The binder covers a surface made of a helical face and the neighboring strands and loops of a DUF2794 domain-containing protein from Alphaproteobacteria. It is a 122-residue nanobody (VHH) that meets this target with its three CDR loops and part of its framework.

Target sequence: MSQVSNPKKSRRPLYFTRSELGLILAAYSARVAAGEWRDYALDHLTGSAAFSIFRHTHETPVYVIEKQQRHHKERPQFILRDNKRVLCKATMVQDVINHFDKLPRLISG

Starting nanobody sequence: QVQLVESGGGLVQAGGSLRLSCAASGLTSEVLDVGWFRQAPGKEREFVAAIFLGTIIVYADSVKGRFTISRDNSKNTQYLQMNSLKPEDTAVYYCAARVLLPGAPGRTRLYWGQGTQVTVSS

Modelled complex:
């Protein structure tokens, strides 16, 4: 298969693997149990995938986990961000998830 | 009105098994995720197991290999098979479901059951 075919038609959306999603969802679910996070959204676009975390369904995301791959031959990069800045970049999703323990908690918890 | 009702809790000896059920009624649209959570006295509620988007099964580390989540879509019922039970599994177990809201693209609501007590004696 040619690497220089029509680029708009030749690239598939980027996805999290089942293993990556499993790790993300496990960490997410711990915060759901605590009542801090209530919903999520998955988006798959050319060159990126996003797991968006919501405190309330109708609000903007409080955090986003992105998987980015600029070229199909590069290893993907994982990014944790909020609405202001990048909080963590890593080549393994587990390192982004480990950053969850550093995130602010609600007043009670 | 969506309601989730747990059943199957009770008292069991350590090493024993229980099967929890959670029946959903009043569903008007697609159930995206189903899950189980638990809360022991004096502790925060914790995640146990879930099926996300019908296919992605996730377990808390403390229950992997001992608990199995499943769902019967035809009955709108999810199950938690609990084997090799330990006193540390003693808790109120809650089922949860994330359900699409009709007429609102991408909108969901998380529903919780009332809870069922599981007590594991040594």

Numbering runs sequentially along each chain and follows no antibody scheme. The target's helical face includes R18, L21, L25, A26, S29, V32 and A33, its strands present R38 through L42 and F54, and T57 lies in a loop. Every structure here, like the effect of every edit, is inferred by computational prediction and has not been measured. Each variant is made from and compared with the parent sequence, meaning the best design up to that point.

## Variant 1: D33→A

Binder D33, in CDR1, hydrogen-bonds to target Y40 and packs against it. Replacing it with alanine is predicted to destabilize the complex severely, and the edit is dropped. A33 holds no steady contact with the target, probably because a methyl group can neither accept the hydrogen bond nor reach as far toward the tyrosine.

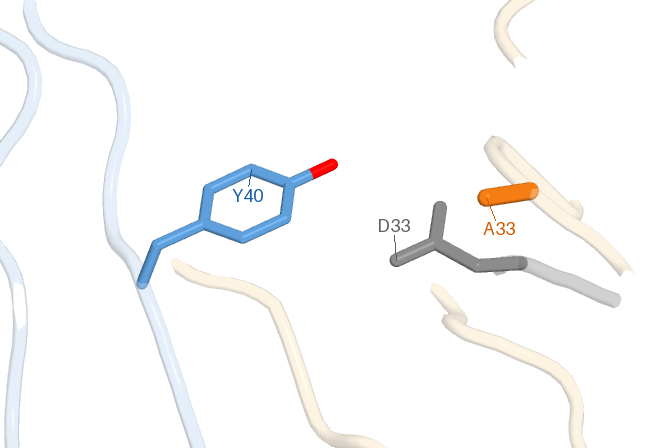
D33→A beside target Y40, with the old side chain in gray, the new one in orange and the target in blue. Here and below, any dashes link polar atoms that lie close in one sampled model; the text counts only contacts that most of the models share.

## Variant 2: R109→E

This edit reverses the charge of binder R109, a CDR3 residue with no steady target contact. The variant outperforms the parent sequence in silico and replaces it. E109 makes no steady contact either, so the interface offers no direct explanation. Less positive charge may suit a target rich in basic residues.

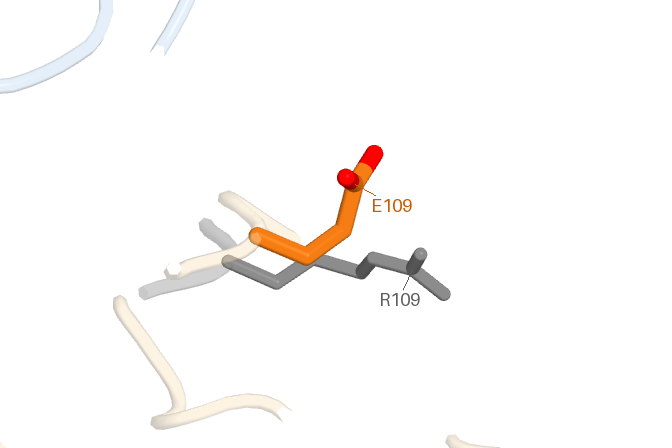
R109→E, with no target residue near enough to be drawn.

## Variant 3: V58→A

In CDR2, binder V58 packs against A26 of the target helix. With alanine here, the design scores far below the parent sequence, which is retained. A58 still touches A26, while binder W112 loses contact with target V32. Against so small a partner, the valine's extra methyl groups may be needed to fill the space.

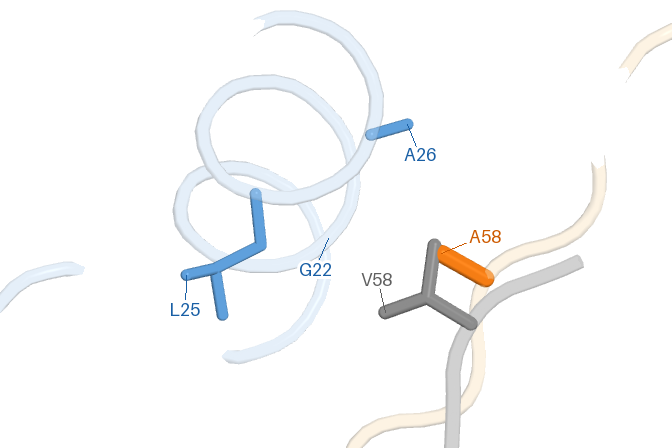
V58→A opposite target G22, L25 and A26.

## Variant 4: V34→M

Binder V34, in CDR1, has no steady contact with the target. Methionine at this position is predicted to stabilize the complex, and the parent sequence now carries both R109→E and V34→M. M34 also stays off the target, and binder W112 loses its packing on target V32, so the contacts do not account for the gain. Better packing within the nanobody is one possibility.

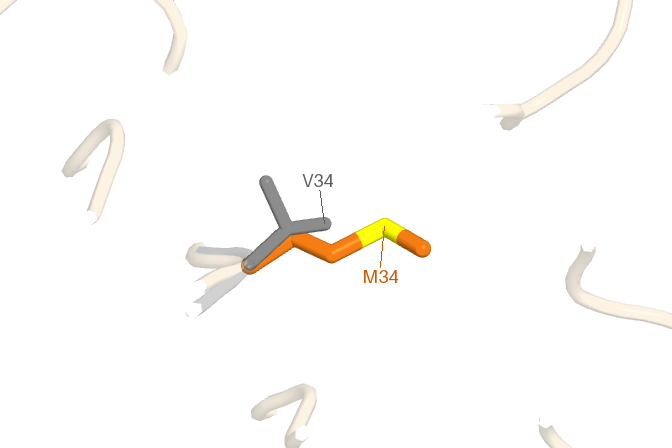
V34→M, with no target residue within drawing range.

## Variant 5: V58→F

Here an aromatic ring replaces binder V58, the partner of target A26. The edit is predicted to diminish binding sharply and is discarded. F58 reaches target G22 as well as A26, but the pose shifts. Binder F37, R45 and I56 lose their contacts with target V32, A33 and L25, respectively. The ring probably props the nanobody away from the helix, and together with the alanine result this suggests a site that fits a mid-sized side chain.

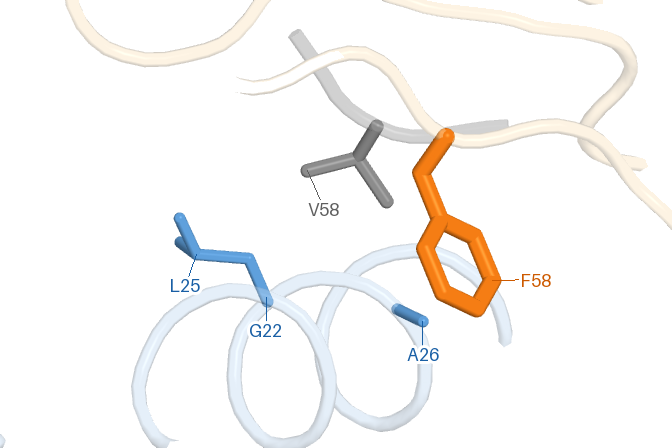
V58→F next to target G22, L25 and A26.

## Variant 6: R98→H

Binder R98, in CDR3, forms a salt bridge with target D39 and both hydrogen-bonds to and packs on target Y40. The histidine variant scores about level with the parent sequence and is not adopted. H98 gives up the salt bridge but still packs on Y40, and it adds hydrogen bonds to target Y28 and the R38 backbone. Nearby, binder T108 trades its bond to target D39 for one to the Y40 backbone. The new polar contacts appear to offset those lost.

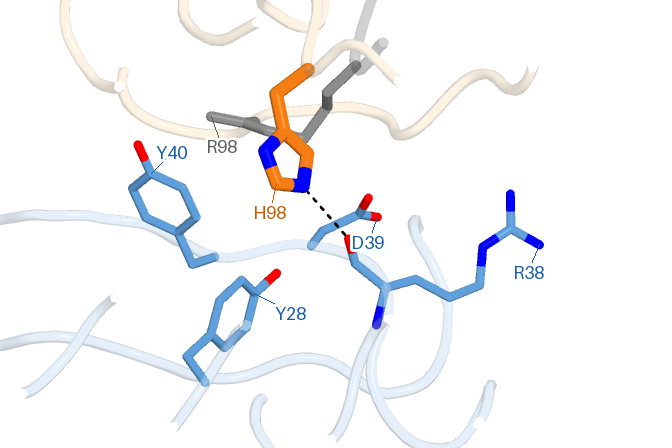
R98→H among target Y28, R38, D39 and Y40.

## Variant 7: D33→N

Asparagine keeps the size of binder D33, the hydrogen-bonding partner of target Y40, while removing its charge. The variant underperforms badly in silico and is set aside. The prediction settles on no reliable arrangement of the two proteins, so new contacts cannot be assigned. That such a small change costs so much suggests that the carboxylate itself matters.

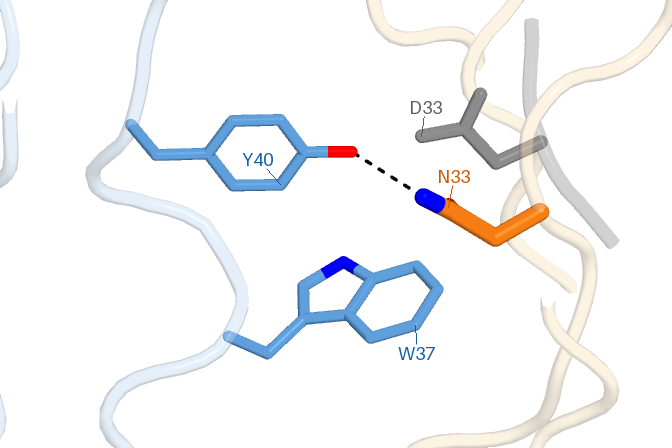
D33→N with target W37 and Y40.

## Variant 8: L53→F

Binder L53, in CDR2, only grazes target Y40 and L42. Phenylalanine here scores below the parent sequence, so leucine stays. F53 packs on both target residues, but binder D33 no longer packs on Y40 and binder I56 comes off target L25. The larger side chain may gain its contacts at the expense of its neighbors' fit.

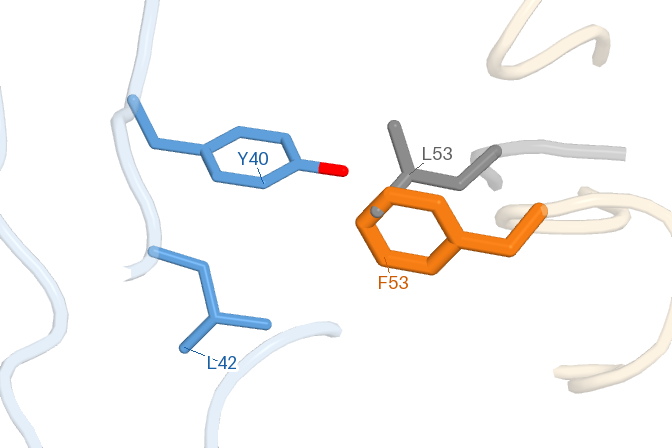
L53→F facing target Y40 and L42.

## Variant 9: D33→F

This edit puts a nonpolar ring in place of binder D33 and its hydrogen bond to target Y40. It is predicted to destabilize the complex greatly and is not kept. No trustworthy pose emerges. Aromatic rings can stack with tyrosine, but phenylalanine is probably too bulky here and lacks the carboxylate.

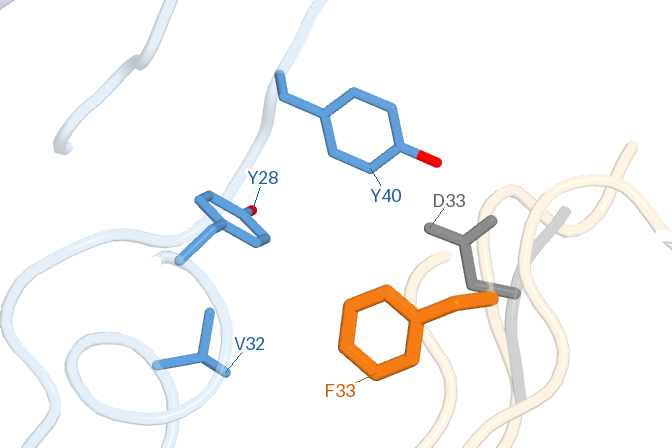
D33→F laid onto the parent sequence's pose, with target Y28, V32 and Y40.

## Variant 10: R98→L

Leucine replaces binder R98, which engages target D39 and Y40. Predicted binding is greatly diminished, and the parent sequence stands. L98 merely brushes target R38 and D39. Unlike arginine or histidine, it has no hydrogen-bonding group, and it likely leaves nonpolar bulk against a polar patch without preserving the packing on Y40.

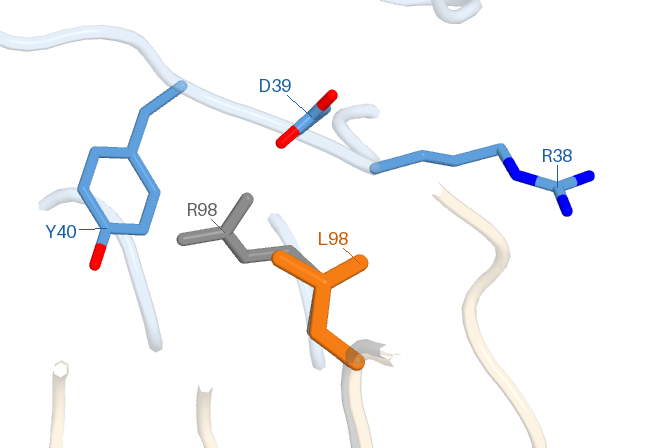
R98→L near target R38, D39 and Y40.

## Variant 11: D33→V

Binder D33, which bonds to and packs on target Y40, becomes a branched, nonpolar valine. This variant scores far below the parent sequence and is dropped. Again the placement of the nanobody is too uncertain to interpret. Roughly matching the size of aspartate appears insufficient without its chemistry.

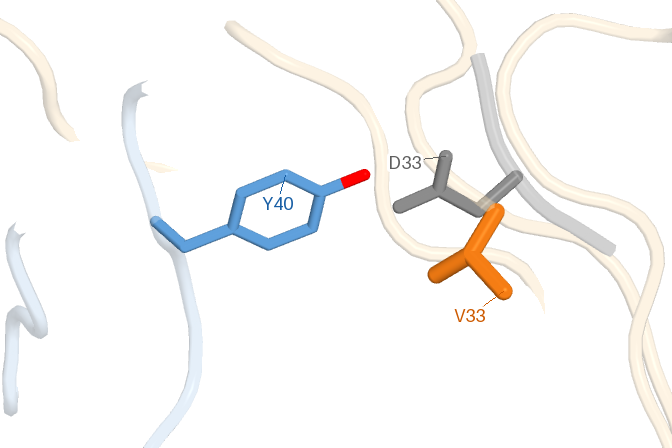
V33 of the D33→V variant superimposed on the parent sequence's pose beside target Y40.

## Variant 12: T55→E

Binder T55, in CDR2, makes a backbone hydrogen bond to target R18. Glutamate leaves predicted binding essentially unchanged, and threonine is retained. E55 makes the same backbone bond and forms no salt bridge with the arginine. The side chain seems to contribute little here.

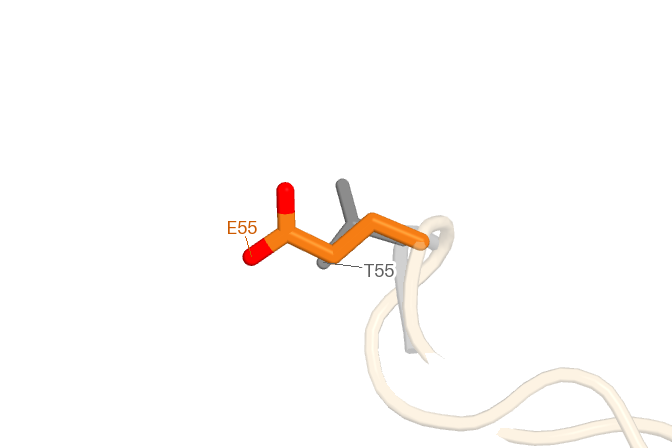
T55→E, shown without target residues because none lies close enough.

## Variant 13: L53→R

A long, positively charged arginine replaces binder L53, which lightly touches target Y40 and L42. The design underperforms in silico and is not carried forward. R53 packs on L42 but finds no partner for its charge. Since phenylalanine also scores lower, this position may accommodate larger side chains poorly, whatever their polarity.

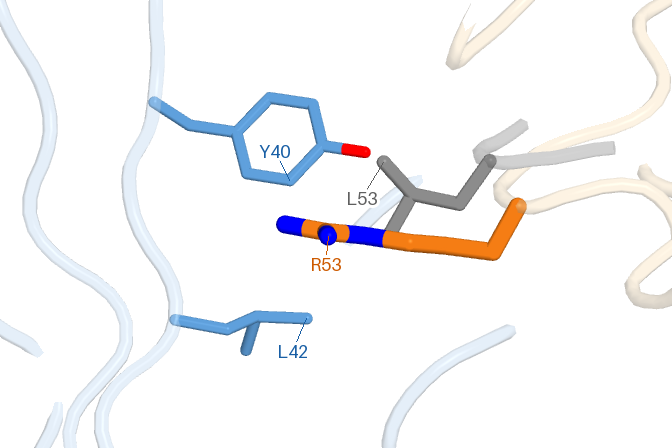
L53→R alongside target Y40 and L42.

## Variant 14: D33→E

Glutamate preserves the charge of binder D33, the partner of target Y40, and adds one methylene group. The edit is predicted to destabilize the complex strongly, so aspartate remains. E33 still hydrogen-bonds to Y40 but no longer packs on it. Binder R98 loses its own bond to Y40 and turns to target Y28 and the R38 backbone, while binder I56 leaves target L25. The site appears to need both the charge and the short reach of aspartate.

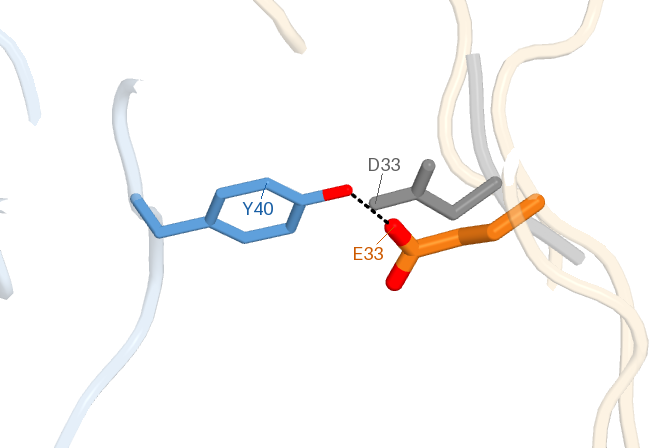
D33→E next to target Y40.

## Variant 15: R98→G

Glycine removes the side chain of binder R98, which contacts target D39 and Y40. The variant scores below the parent sequence and is discarded. G98 has no steady target contact, and binder T108 loses its bond to D39. However, binder R107 takes up a salt bridge with D39 and packs on target F54. This partial compensation may explain why glycine costs less than leucine.

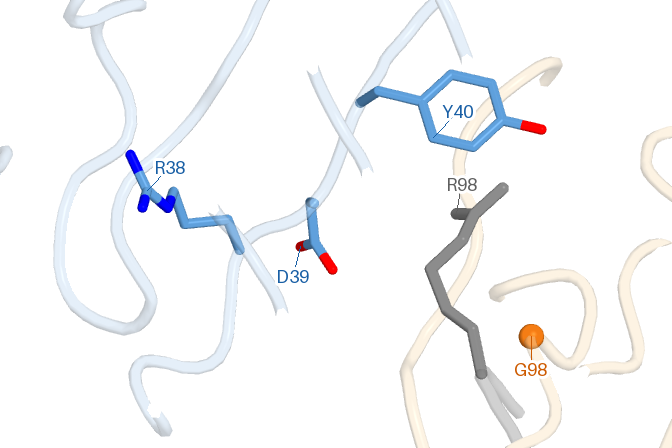
R98→G with target R38, D39 and Y40.

## Variant 16: I56→V

Binder I56, in CDR2, packs on L21 and L25 of the target helix. Shortening it to valine has no clear effect on the predicted stability of the complex, and the parent sequence is unchanged. V56 makes only glancing contact with the two leucines, which suggests that close packing at this spot is not essential.

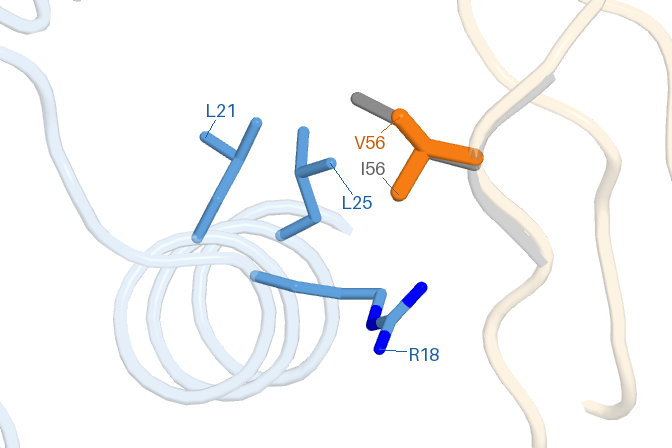
I56→V near target R18, L21 and L25.

## Variant 17: T108→G

In CDR3, binder T108 hydrogen-bonds to target D39 and packs against it. Glycine here is predicted to boost binding, and the edit joins the parent sequence. The G108 backbone hydrogen-bonds to target D39 and T57, while neighboring binder R107 gains a salt bridge with D39 and packs on target A41 and F54. Removing the branched side chain probably gives the loop the room and flexibility to settle closer to the strands.

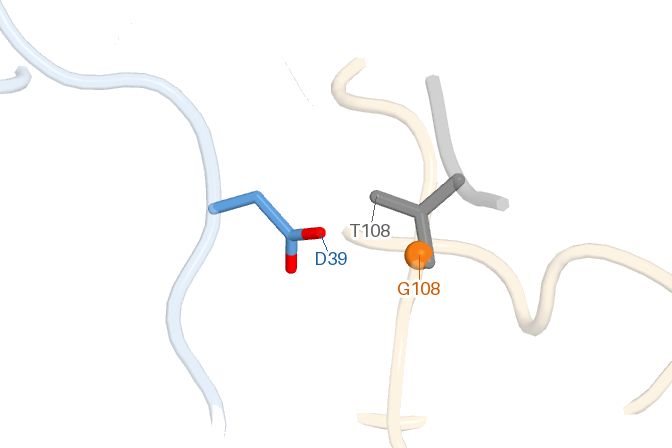
T108→G beside target D39.

## Variant 18: T55→V

Valine swaps a methyl for the hydroxyl of binder T55, whose backbone bonds to target R18. The variant performs on a par with the parent sequence in silico and is not kept. V55 retains only a faint contact with R18, so even the backbone bond appears dispensable.

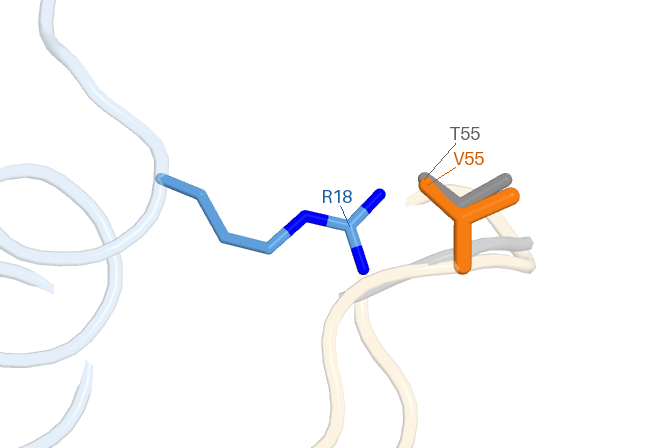
T55→V near target R18.

## Variant 19: R107→K

Binder R107, in CDR3, forms a salt bridge with target D39, hydrogen-bonds to the T57 backbone and packs on D39, A41, F54 and T57. With lysine, the design scores about the same, and arginine stays. K107 reproduces these contacts and also touches target Y40. Either long, positively charged side chain seems able to serve.

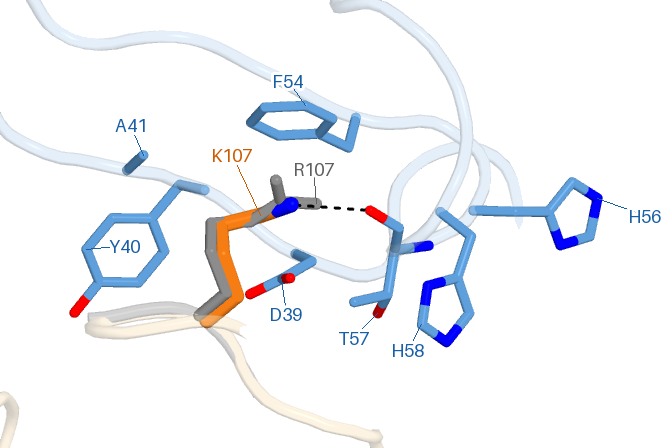
R107→K among target D39, Y40, A41, F54, H56, T57 and H58.

## The resulting design

The best design is variant 17, which combines V34→M, T108→G and R109→E. It scores far above the starting nanobody, and its interface is predicted with confidence.

Final nanobody sequence: QVQLVESGGGLVQAGGSLRLSCAASGLTSEVLDMGWFRQAPGKEREFVAAIFLGTIIVYADSVKGRFTISRDNSKNTQYLQMNSLKPEDTAVYYCAARVLLPGAPGRGELYWGQGTQVTVSS

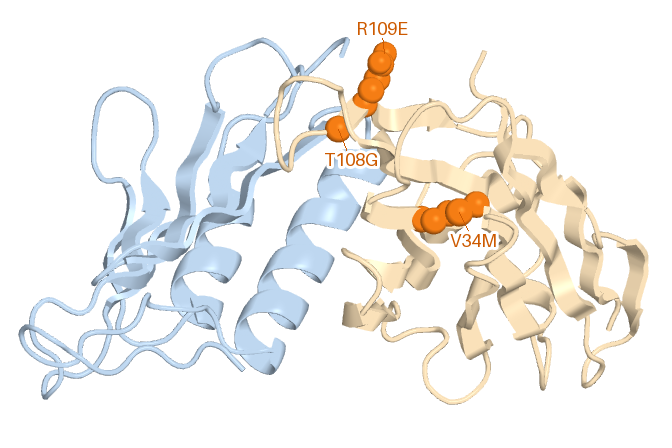
The whole final complex, with the target in pale blue, the binder in pale orange and the side chains that differ from the start as orange spheres.

## What the target favors

The predictions favor a precise polar fit around target D39 and Y40. Binder position 33 calls for aspartate, since all five replacements score far lower. Position 98 favors a hydrogen-bonding side chain that also packs on Y40, such as arginine or histidine, over glycine and especially leucine. Glycine at 108 with arginine or lysine at 107 lets CDR3 engage target D39, F54 and T57.

Along the target helix, the predictions favor a mid-sized nonpolar residue, valine, at binder position 58, and disfavor both alanine and phenylalanine. Binder F37, R45, F47, F52 and W112 also lie against this helix, though their importance is untested. Binder positions 55 and 56 tolerate the edits tried, whereas phenylalanine and arginine are best avoided at 53. Finally, the predictions favor methionine at binder position 34 and glutamate at 109, although neither makes steady contact with the target.